# Antibody Fv design against a Metallosphaera UPF0033 domain-containing protein

Target sequence: MLFMELDLTGLCCAVPQLTLYSALKKLKPGMEIRIITDDKVVLERDIIPLLSTNDMDYSVKQDQDNFVVTAFKRY

Starting Fv sequence: VH: QVQLQESGPGLVKPSQTLSLTCSFSGFSLSTDDSLFGWIRQPSGKGLEWLAYIFDEEFIIYNPSLKSRLTISKDTSKNQVSLKITSVTAADTAVYFCARIDLEFPYYWGQGTLVTVSS VL: DIQMTQSTSSLSASVGDRVTITCRASQRISKAVAWYQQKPGKAVKLLIYYADKLQSGVPSRFSGSGSGTDYTLTISSLQQEDFATYFCQQEYSLRSTFGQGTKLEIK

Predicted starting complex, target first:
């Protein structure tokens, strides 16, 4: 398995934060996670801080109305 | 069927520690991915969240009470607990436990009244 | 924290009336609003979540609407069993906050 994809579009509030937190606990070193949201607040408040707290490298791309975050865990 | 049941002391004296327990049925805490927490309602007043716990590394406390609160999970007993230290009459309230599953929305217990009185 | 304000503390209405209860948030909350019914001696009951979604088992006479900072709960035809206190809650932040409640009294 090379990657995990997490679609958070249409979601708000505690659900995106908890869903991402749960997914990151399952992520193994060397795996990539791709995170999709249509909400800039979810991106900036929930996604990016959790990735930083988990010491992950990430990139953000905008695909039309969506933000696509690609991140991976070295350790 | 998911059910939540609060248990508390009923009456607590000022300056003591209030201990509350929420027991769950219809699922196991050891395998469940939900947020659990406590909310209270003083008589004739609004609701106030106290604390939420997902696991040992994901706990949030209401900042106005943070120094007095401790929330914990006991997966062997299928329970979530809350302690409030140094209680005063302002802590008299109905206390509810709650579960937020990842599919939204909240599930609440029926509440337990705690009175702080000399 | 996000303050939730229910400007009306009590309402009087008759069976069959259309009742609207309003709630205002101190900031935009992207429809992250739940509505609850509380009766004396009974558990708090979820009616509406995410501003306009009806919880399973809740009668269709209940509905929710709103966006931005202003949200409403509507009971289209009031029934005898709808006498209760109604609260809004913002769910935009994990630091949950609630309206003070609106008591619905039957004339």
């Amino acid at each position: 398995m090379l990657f995990m994809e997490l679609d958070l579009t249409g979601l708000c509030c505690a659900v995106p934060q908890l869903t991402l937190y749960s997914a990151l606990k399952k992520l193994k070193p060397g795996m990539e996670i791709r995170i999709i949201t249509d909400d800039k607040v979810v991106l900036e408040r929930d996604i990016i801080p959790l990735l930083s707290t988990n010491d992950m490298d990430y990139s953000v791309k905008q695909d039309q109305d969506n933000f696509v975050v690609t991140a991976f865990k070295r350790y | 069927q998911v059910q939540l049941q609060e248990s508390g002391p009923g009456l607590v004296k000022p300056s003591q520690t209030l201990s509350l327990t929420c027991s769950f049925s219809g699922f196991s805490l050891s395998t469940d991915d939900s947020l659990f927490g406590w909310i209270r309602q003083p008589s004739g007043k609004g609701l106030e969240w106290l604390a939420y716990i997902f696991d040992e590394e994901f706990i949030i406390y209401n900042p106005s009470l943070k120094s007095r609160l401790t929330i914990s999970k006991d997966t062997s007993k299928n329970q979530v607990s809350l302690k409030i230290t140094s209680v005063t009459a302002a802590d008299t309230a109905v206390y509810f436990c709650a579960r937020i599953d990842l599919e939204f929305p909240y599930y609440w217990g029926q509440g337990t009244l705690v009175t702080v009185s000399s | 924290d996000i303050q939730m304000t229910q400007s009306t503390s009590s309402l009087s209405a008759s069976v069959g009336d259309r009742v609207t209860i309003t709630c205002r948030a101190s900031q935009r909350i992207s429809k992250a609003v739940a509505w609850y019914q509380q009766k004396p001696g009974k558990a708090v009951k979820l009616l509406i979540y995410y501003a306009d979604k009806l919880q399973s088992g809740v009668p269709s006479r209940f509905s929710g609407s709103g966006s931005g900072t202003d949200y409403t709960l509507t009971i289209s035809s009031l029934q005898q069993e709808d006498f209760a206190t109604y609260f809004c809650q913002q769910e935009y932040s994990l630091r949950s906050t609630f309206g003070q409640g609106t008591k619905l009294e039957i004339k």

The target site comprised loop residues Gly10 to Cys13 and Asp39, helical residues from Ala14 to Lys26, and helical Val41 and Arg45. Binder residues are marked HC (heavy chain) or LC (light chain) and numbered sequentially along each chain. All structures and outcomes here were computed, and none was checked by experiment.

Each variant was compared with the parent, meaning the best design up to that point. The first parent was the starting Fv, which could not be placed on the target with confidence.

## The HC and LC binding loops

Changing LC alanine 32 to asparagine appeared detrimental to predicted binding. The substitution put a larger, polar side chain into CDR-L1, but neither design had a reliable placement, so no contact could explain the loss.

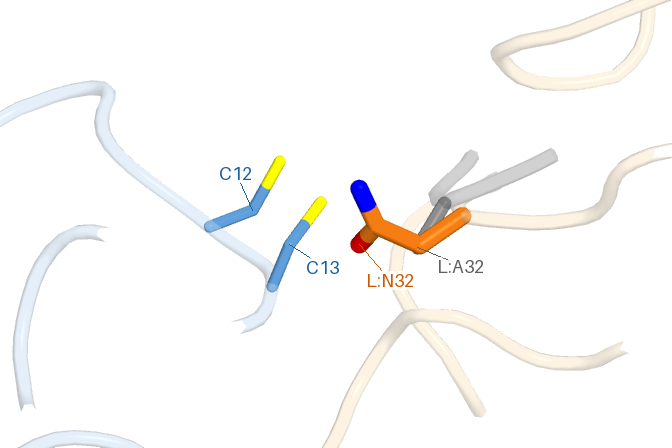
LC alanine 32 to asparagine, with the old side chain in gray, the new one in orange and target Cys12 and Cys13 in blue. Dashes in these pictures mark polar contacts in a single prediction; the discussion ignores those that don't recur across predictions.

There was reason to expect that HC phenylalanine 104 to histidine made binding neither stronger nor weaker. The smaller, more polar ring in CDR-H3 found no consistent partner on the target.

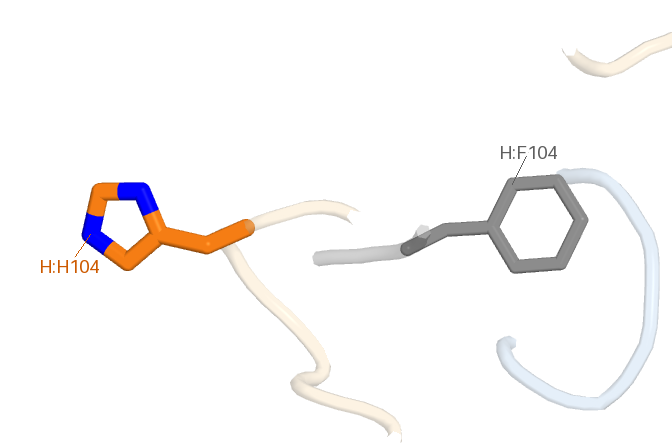
HC phenylalanine 104 to histidine, with the parent laid onto the variant's pose.

When LC lysine 53 to arginine was modeled, it appeared to leave binding about the same. Arginine preserved the positive charge in CDR-L2 and made no lasting contact with the target.

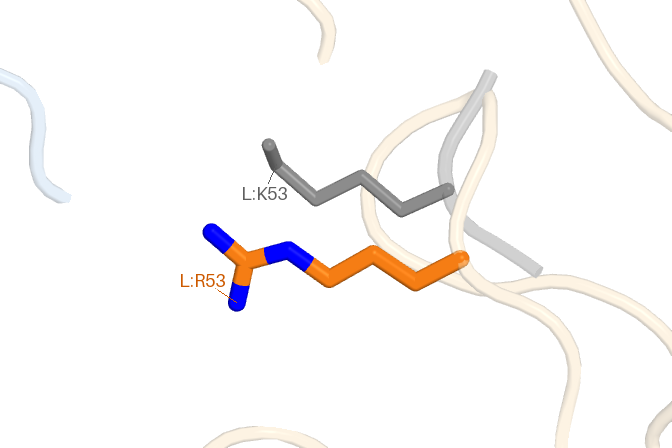
Close-up of LC lysine 53 to arginine.

With LC valine 33 changed to leucine, the Fv was predicted to bind much like the parent. This conservative CDR-L1 substitution left the position of the Fv on the target unresolved.

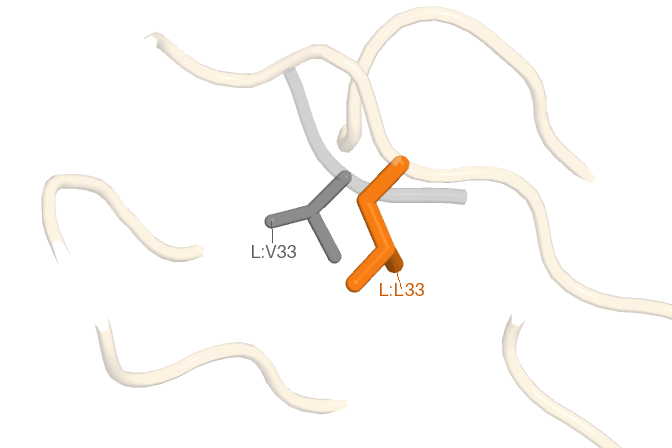
Close-up of LC valine 33 to leucine.

The expected effect of HC glutamate 103 to glutamine was that binding got neither stronger nor weaker. It removed a negative charge from CDR-H3 with little change in shape, and the complex remained poorly defined.

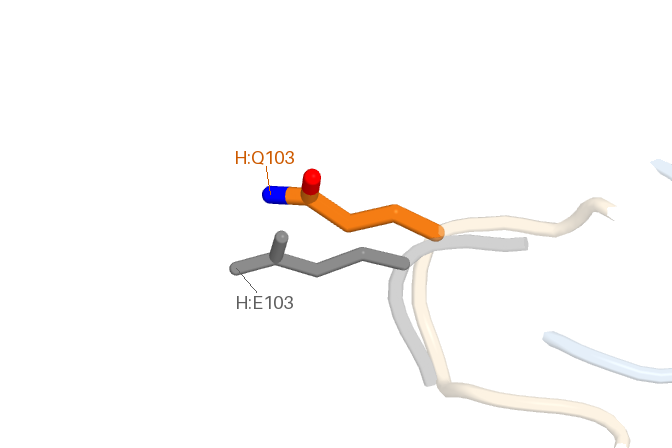
Close-up of HC glutamate 103 to glutamine.

Changing HC phenylalanine 58 to asparagine appeared harmful to predicted binding. A small amide replaced an aromatic ring in CDR-H2. The loss of hydrophobic surface may have mattered, although neither complex was certain enough to show this.

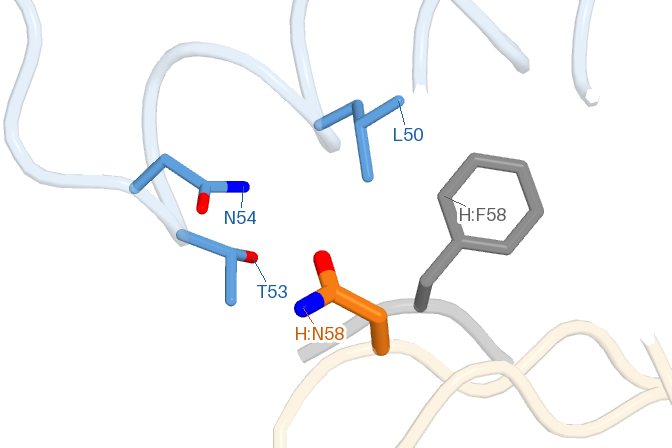
HC phenylalanine 58 to asparagine near target Leu50, Thr53 and Asn54, with the parent laid onto the variant's pose.

There was reason to expect that HC phenylalanine 58 to serine made binding weaker. The placement was again unreliable, but losses with both small polar replacements suggested that this position needed bulk or hydrophobicity.

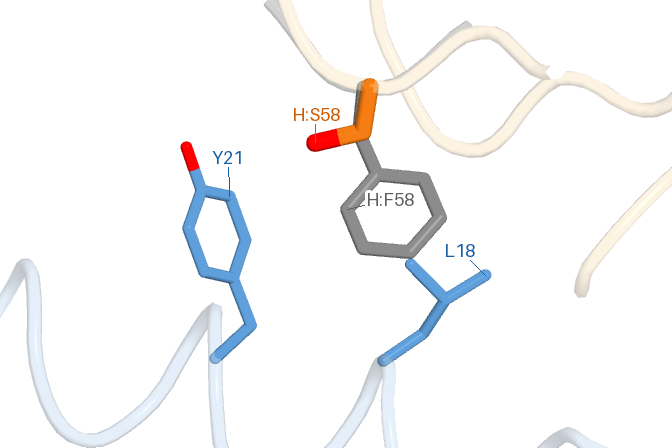
HC phenylalanine 58 to serine near target Leu18 and Tyr21, with the parent laid onto the variant's pose.

As modeled, HC phenylalanine 54 to isoleucine appeared to impair binding. Isoleucine kept this CDR-H2 position hydrophobic, so the size or flatness of the ring may have been important. No dependable contacts were available to support that inference.

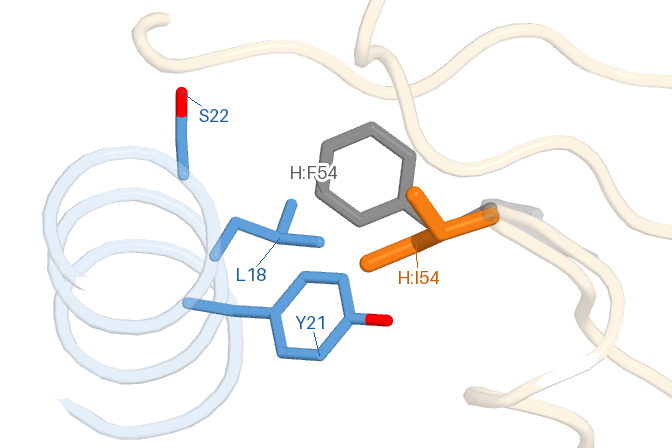
HC phenylalanine 54 to isoleucine, with target Leu18, Tyr21 and Ser22.

With HC serine 30 changed to alanine, predicted binding ended up about level with the parent's. Removing this CDR-H1 hydroxyl did not settle the Fv on the target, and the starting design remained the parent.

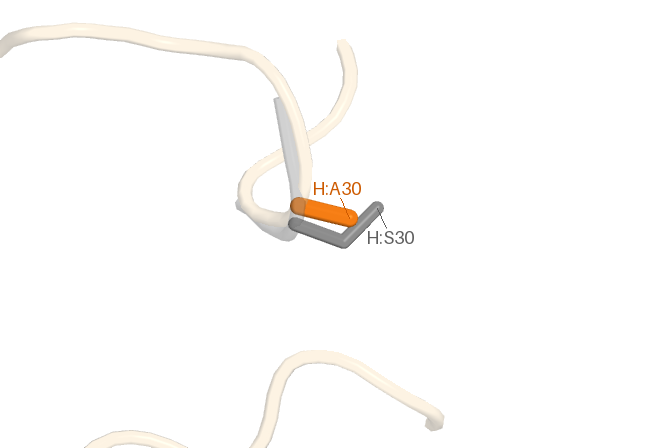
Close-up of HC serine 30 to alanine.

The expected effect of HC proline 105 to asparagine together with LC lysine 53 to arginine was that binding got stronger. HC Asn105, in CDR-H3, had no persistent target contact, and LC Arg53 only grazed target Gly10, so their contacts did little to explain the gain. Because the arginine alone had been neutral, the proline substitution probably contributed, either by itself or in combination. Proline restricts the backbone, and its removal may have let CDR-H3 take a more suitable shape. Both substitutions were carried forward.

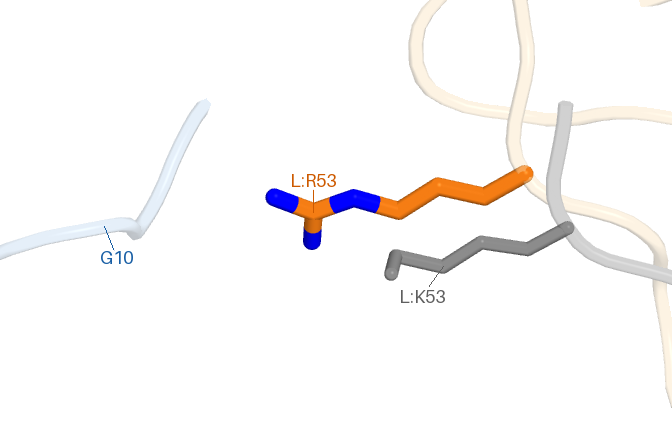
LC lysine 53 to arginine, with target Gly10.

## CDR-H2 and the target helix

Changing HC aspartate 55 to isoleucine appeared inconsequential for predicted binding. The aspartate had rested against target Tyr21, hydrogen bonded to it and formed a salt bridge with target Lys25. Isoleucine instead lay against target Tyr21, Ser22 and Lys25, while HC Glu56 also came into contact with that lysine. The added packing plausibly offset the lost polar interactions. The parent kept its aspartate.

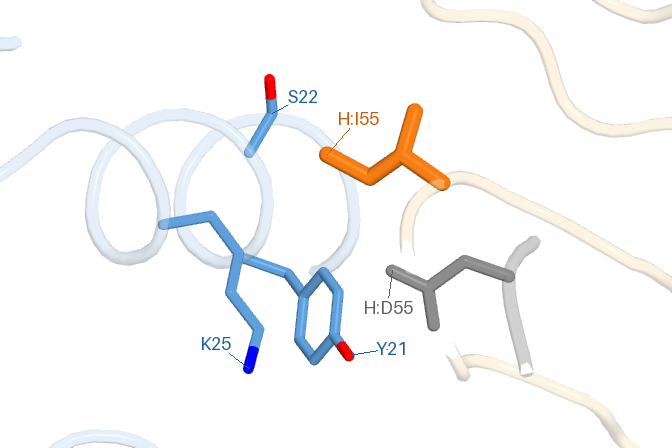
HC aspartate 55 to isoleucine, with target Tyr21, Ser22 and Lys25.

## CDR-L1 near target Cys13 and Val41

There was reason to expect that LC alanine 32 to isoleucine made binding far weaker. Alanine had only brushed target Cys13, and with isoleucine the Fv could no longer be placed reliably. A branched, nonpolar side chain may have crowded the target loop while offering nothing to its polar backbone. The substitution was dropped.

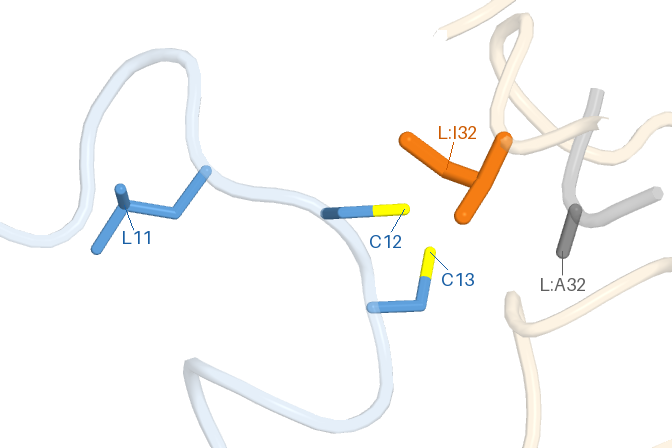
LC alanine 32 to isoleucine, with target Leu11, Cys12 and Cys13.

Modeled on the current parent, LC alanine 32 to asparagine appeared to enhance binding. The alanine's faint contact became a hydrogen bond to the backbone of target Cys13. LC Tyr49 and LC Tyr50 gained packing against target Cys12 and Cys13, respectively, although LC Tyr92 lost its contact with target Val41. The same substitution had been unfavorable in the starting design, which suggested that the amide helped only once the rest of the Fv held it near its partner. This variant became the parent.

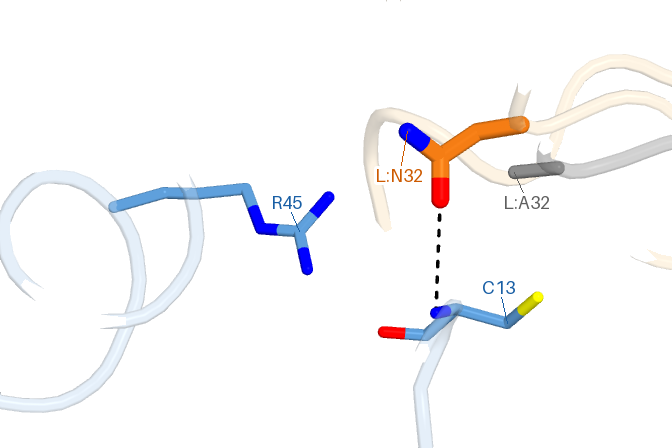
LC alanine 32 to asparagine, with target Cys13 and Arg45.

With LC serine 30 changed to tyrosine, the Fv ended up a stronger predicted binder. Serine had scarcely reached target Val41, whereas tyrosine rested against it. The larger ring probably bridged the gap and covered some of the valine's hydrophobic surface. The substitution was kept.

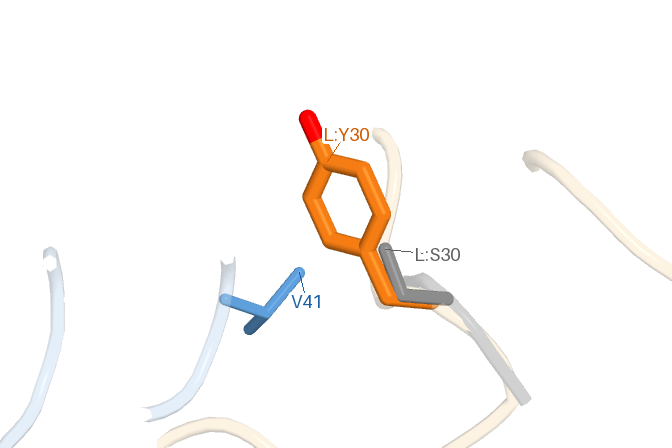
LC serine 30 to tyrosine, with target Val41.

## CDR-H3 near target Cys12

The expected effect of HC phenylalanine 104 to histidine was that binding got stronger. Phenylalanine had packed against target Leu11, Cys12 and Val15. Histidine retained the leucine and valine contacts and hydrogen bonded to the backbone of target Cys12. Elsewhere, HC Leu102 met target Thr19, LC Leu94 met target Ala14, and LC Tyr50 formed a hydrogen bond with target Asp39.

Histidine combines a flat ring with polar nitrogens, which seemed to suit a spot where hydrophobic side chains bordered accessible backbone. It may have been neutral in the starting design because it was not yet held against that spot. This time it was carried forward.

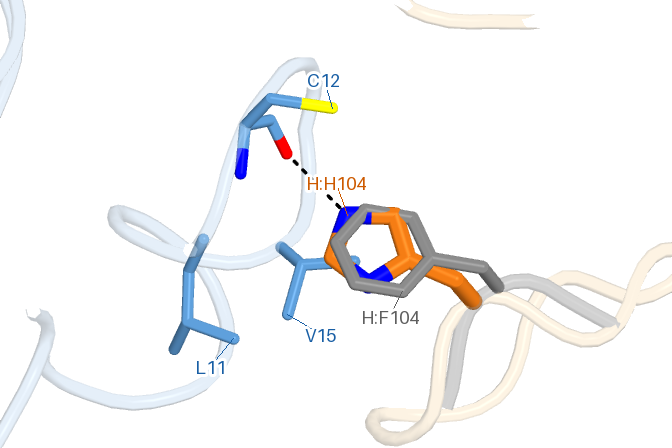
HC phenylalanine 104 to histidine, with target Leu11, Cys12 and Val15.

## The whole interface

Best design overall: VH: QVQLQESGPGLVKPSQTLSLTCSFSGFSLSTDDSLFGWIRQPSGKGLEWLAYIFDEEFIIYNPSLKSRLTISKDTSKNQVSLKITSVTAADTAVYFCARIDLEHNYYWGQGTLVTVSS VL: DIQMTQSTSSLSASVGDRVTITCRASQRIYKNVAWYQQKPGKAVKLLIYYADRLQSGVPSRFSGSGSGTDYTLTISSLQQEDFATYFCQQEYSLRSTFGQGTKLEIK

This design combined HC His104 and Asn105 with LC Tyr30, Asn32 and Arg53. It was predicted to bind far better than the starting Fv, and its interface was modeled with moderate confidence.

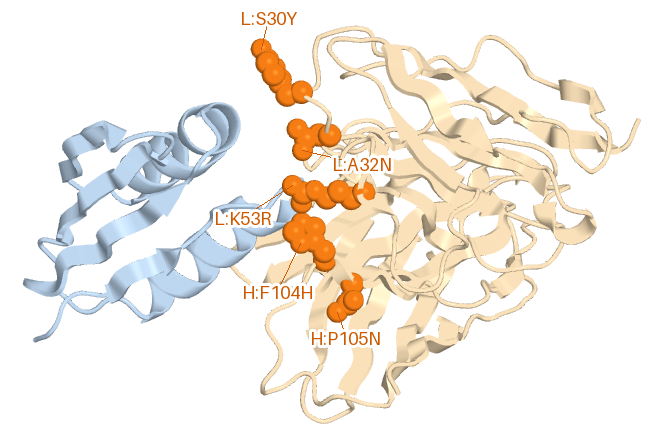
The whole final complex, with the target in pale blue, the binder in pale orange and the side chains that differ from the start as orange spheres.

Along the target helix, the predictions favored aromatic and aliphatic packing. HC Phe54 and Phe58 covered target Leu18 and Tyr21, HC Leu35 and Leu102 also met target Leu18, and LC Leu94 lay against target Ala14 and Gln17. HC Asp33 hydrogen bonded to target Ser22. HC position 55 accepted either a salt-bridging aspartate or a packing isoleucine.

At the target loop from Gly10 to Cys13, the predictions favored side chains able to hydrogen bond to backbone, notably HC His104 and LC Asn32. Both helped only in designs that already carried HC Asn105 and LC Arg53, and that arginine ultimately bonded to the backbone of target Gly10. LC Tyr49, Tyr50 and Glu91 packed around the target cysteines. Target Val41 was better served by a large ring at LC position 30. In the best design LC Tyr92 again reached that valine, and it also contacted target Arg45.

The predictions argued against isoleucine at LC position 32 and, on evidence from the uncertain starting complex alone, against small polar residues at HC position 58 or isoleucine at HC position 54. Overall, they favored keeping aromatic rings on the target's helical surfaces and giving its loop backbone well-placed polar partners.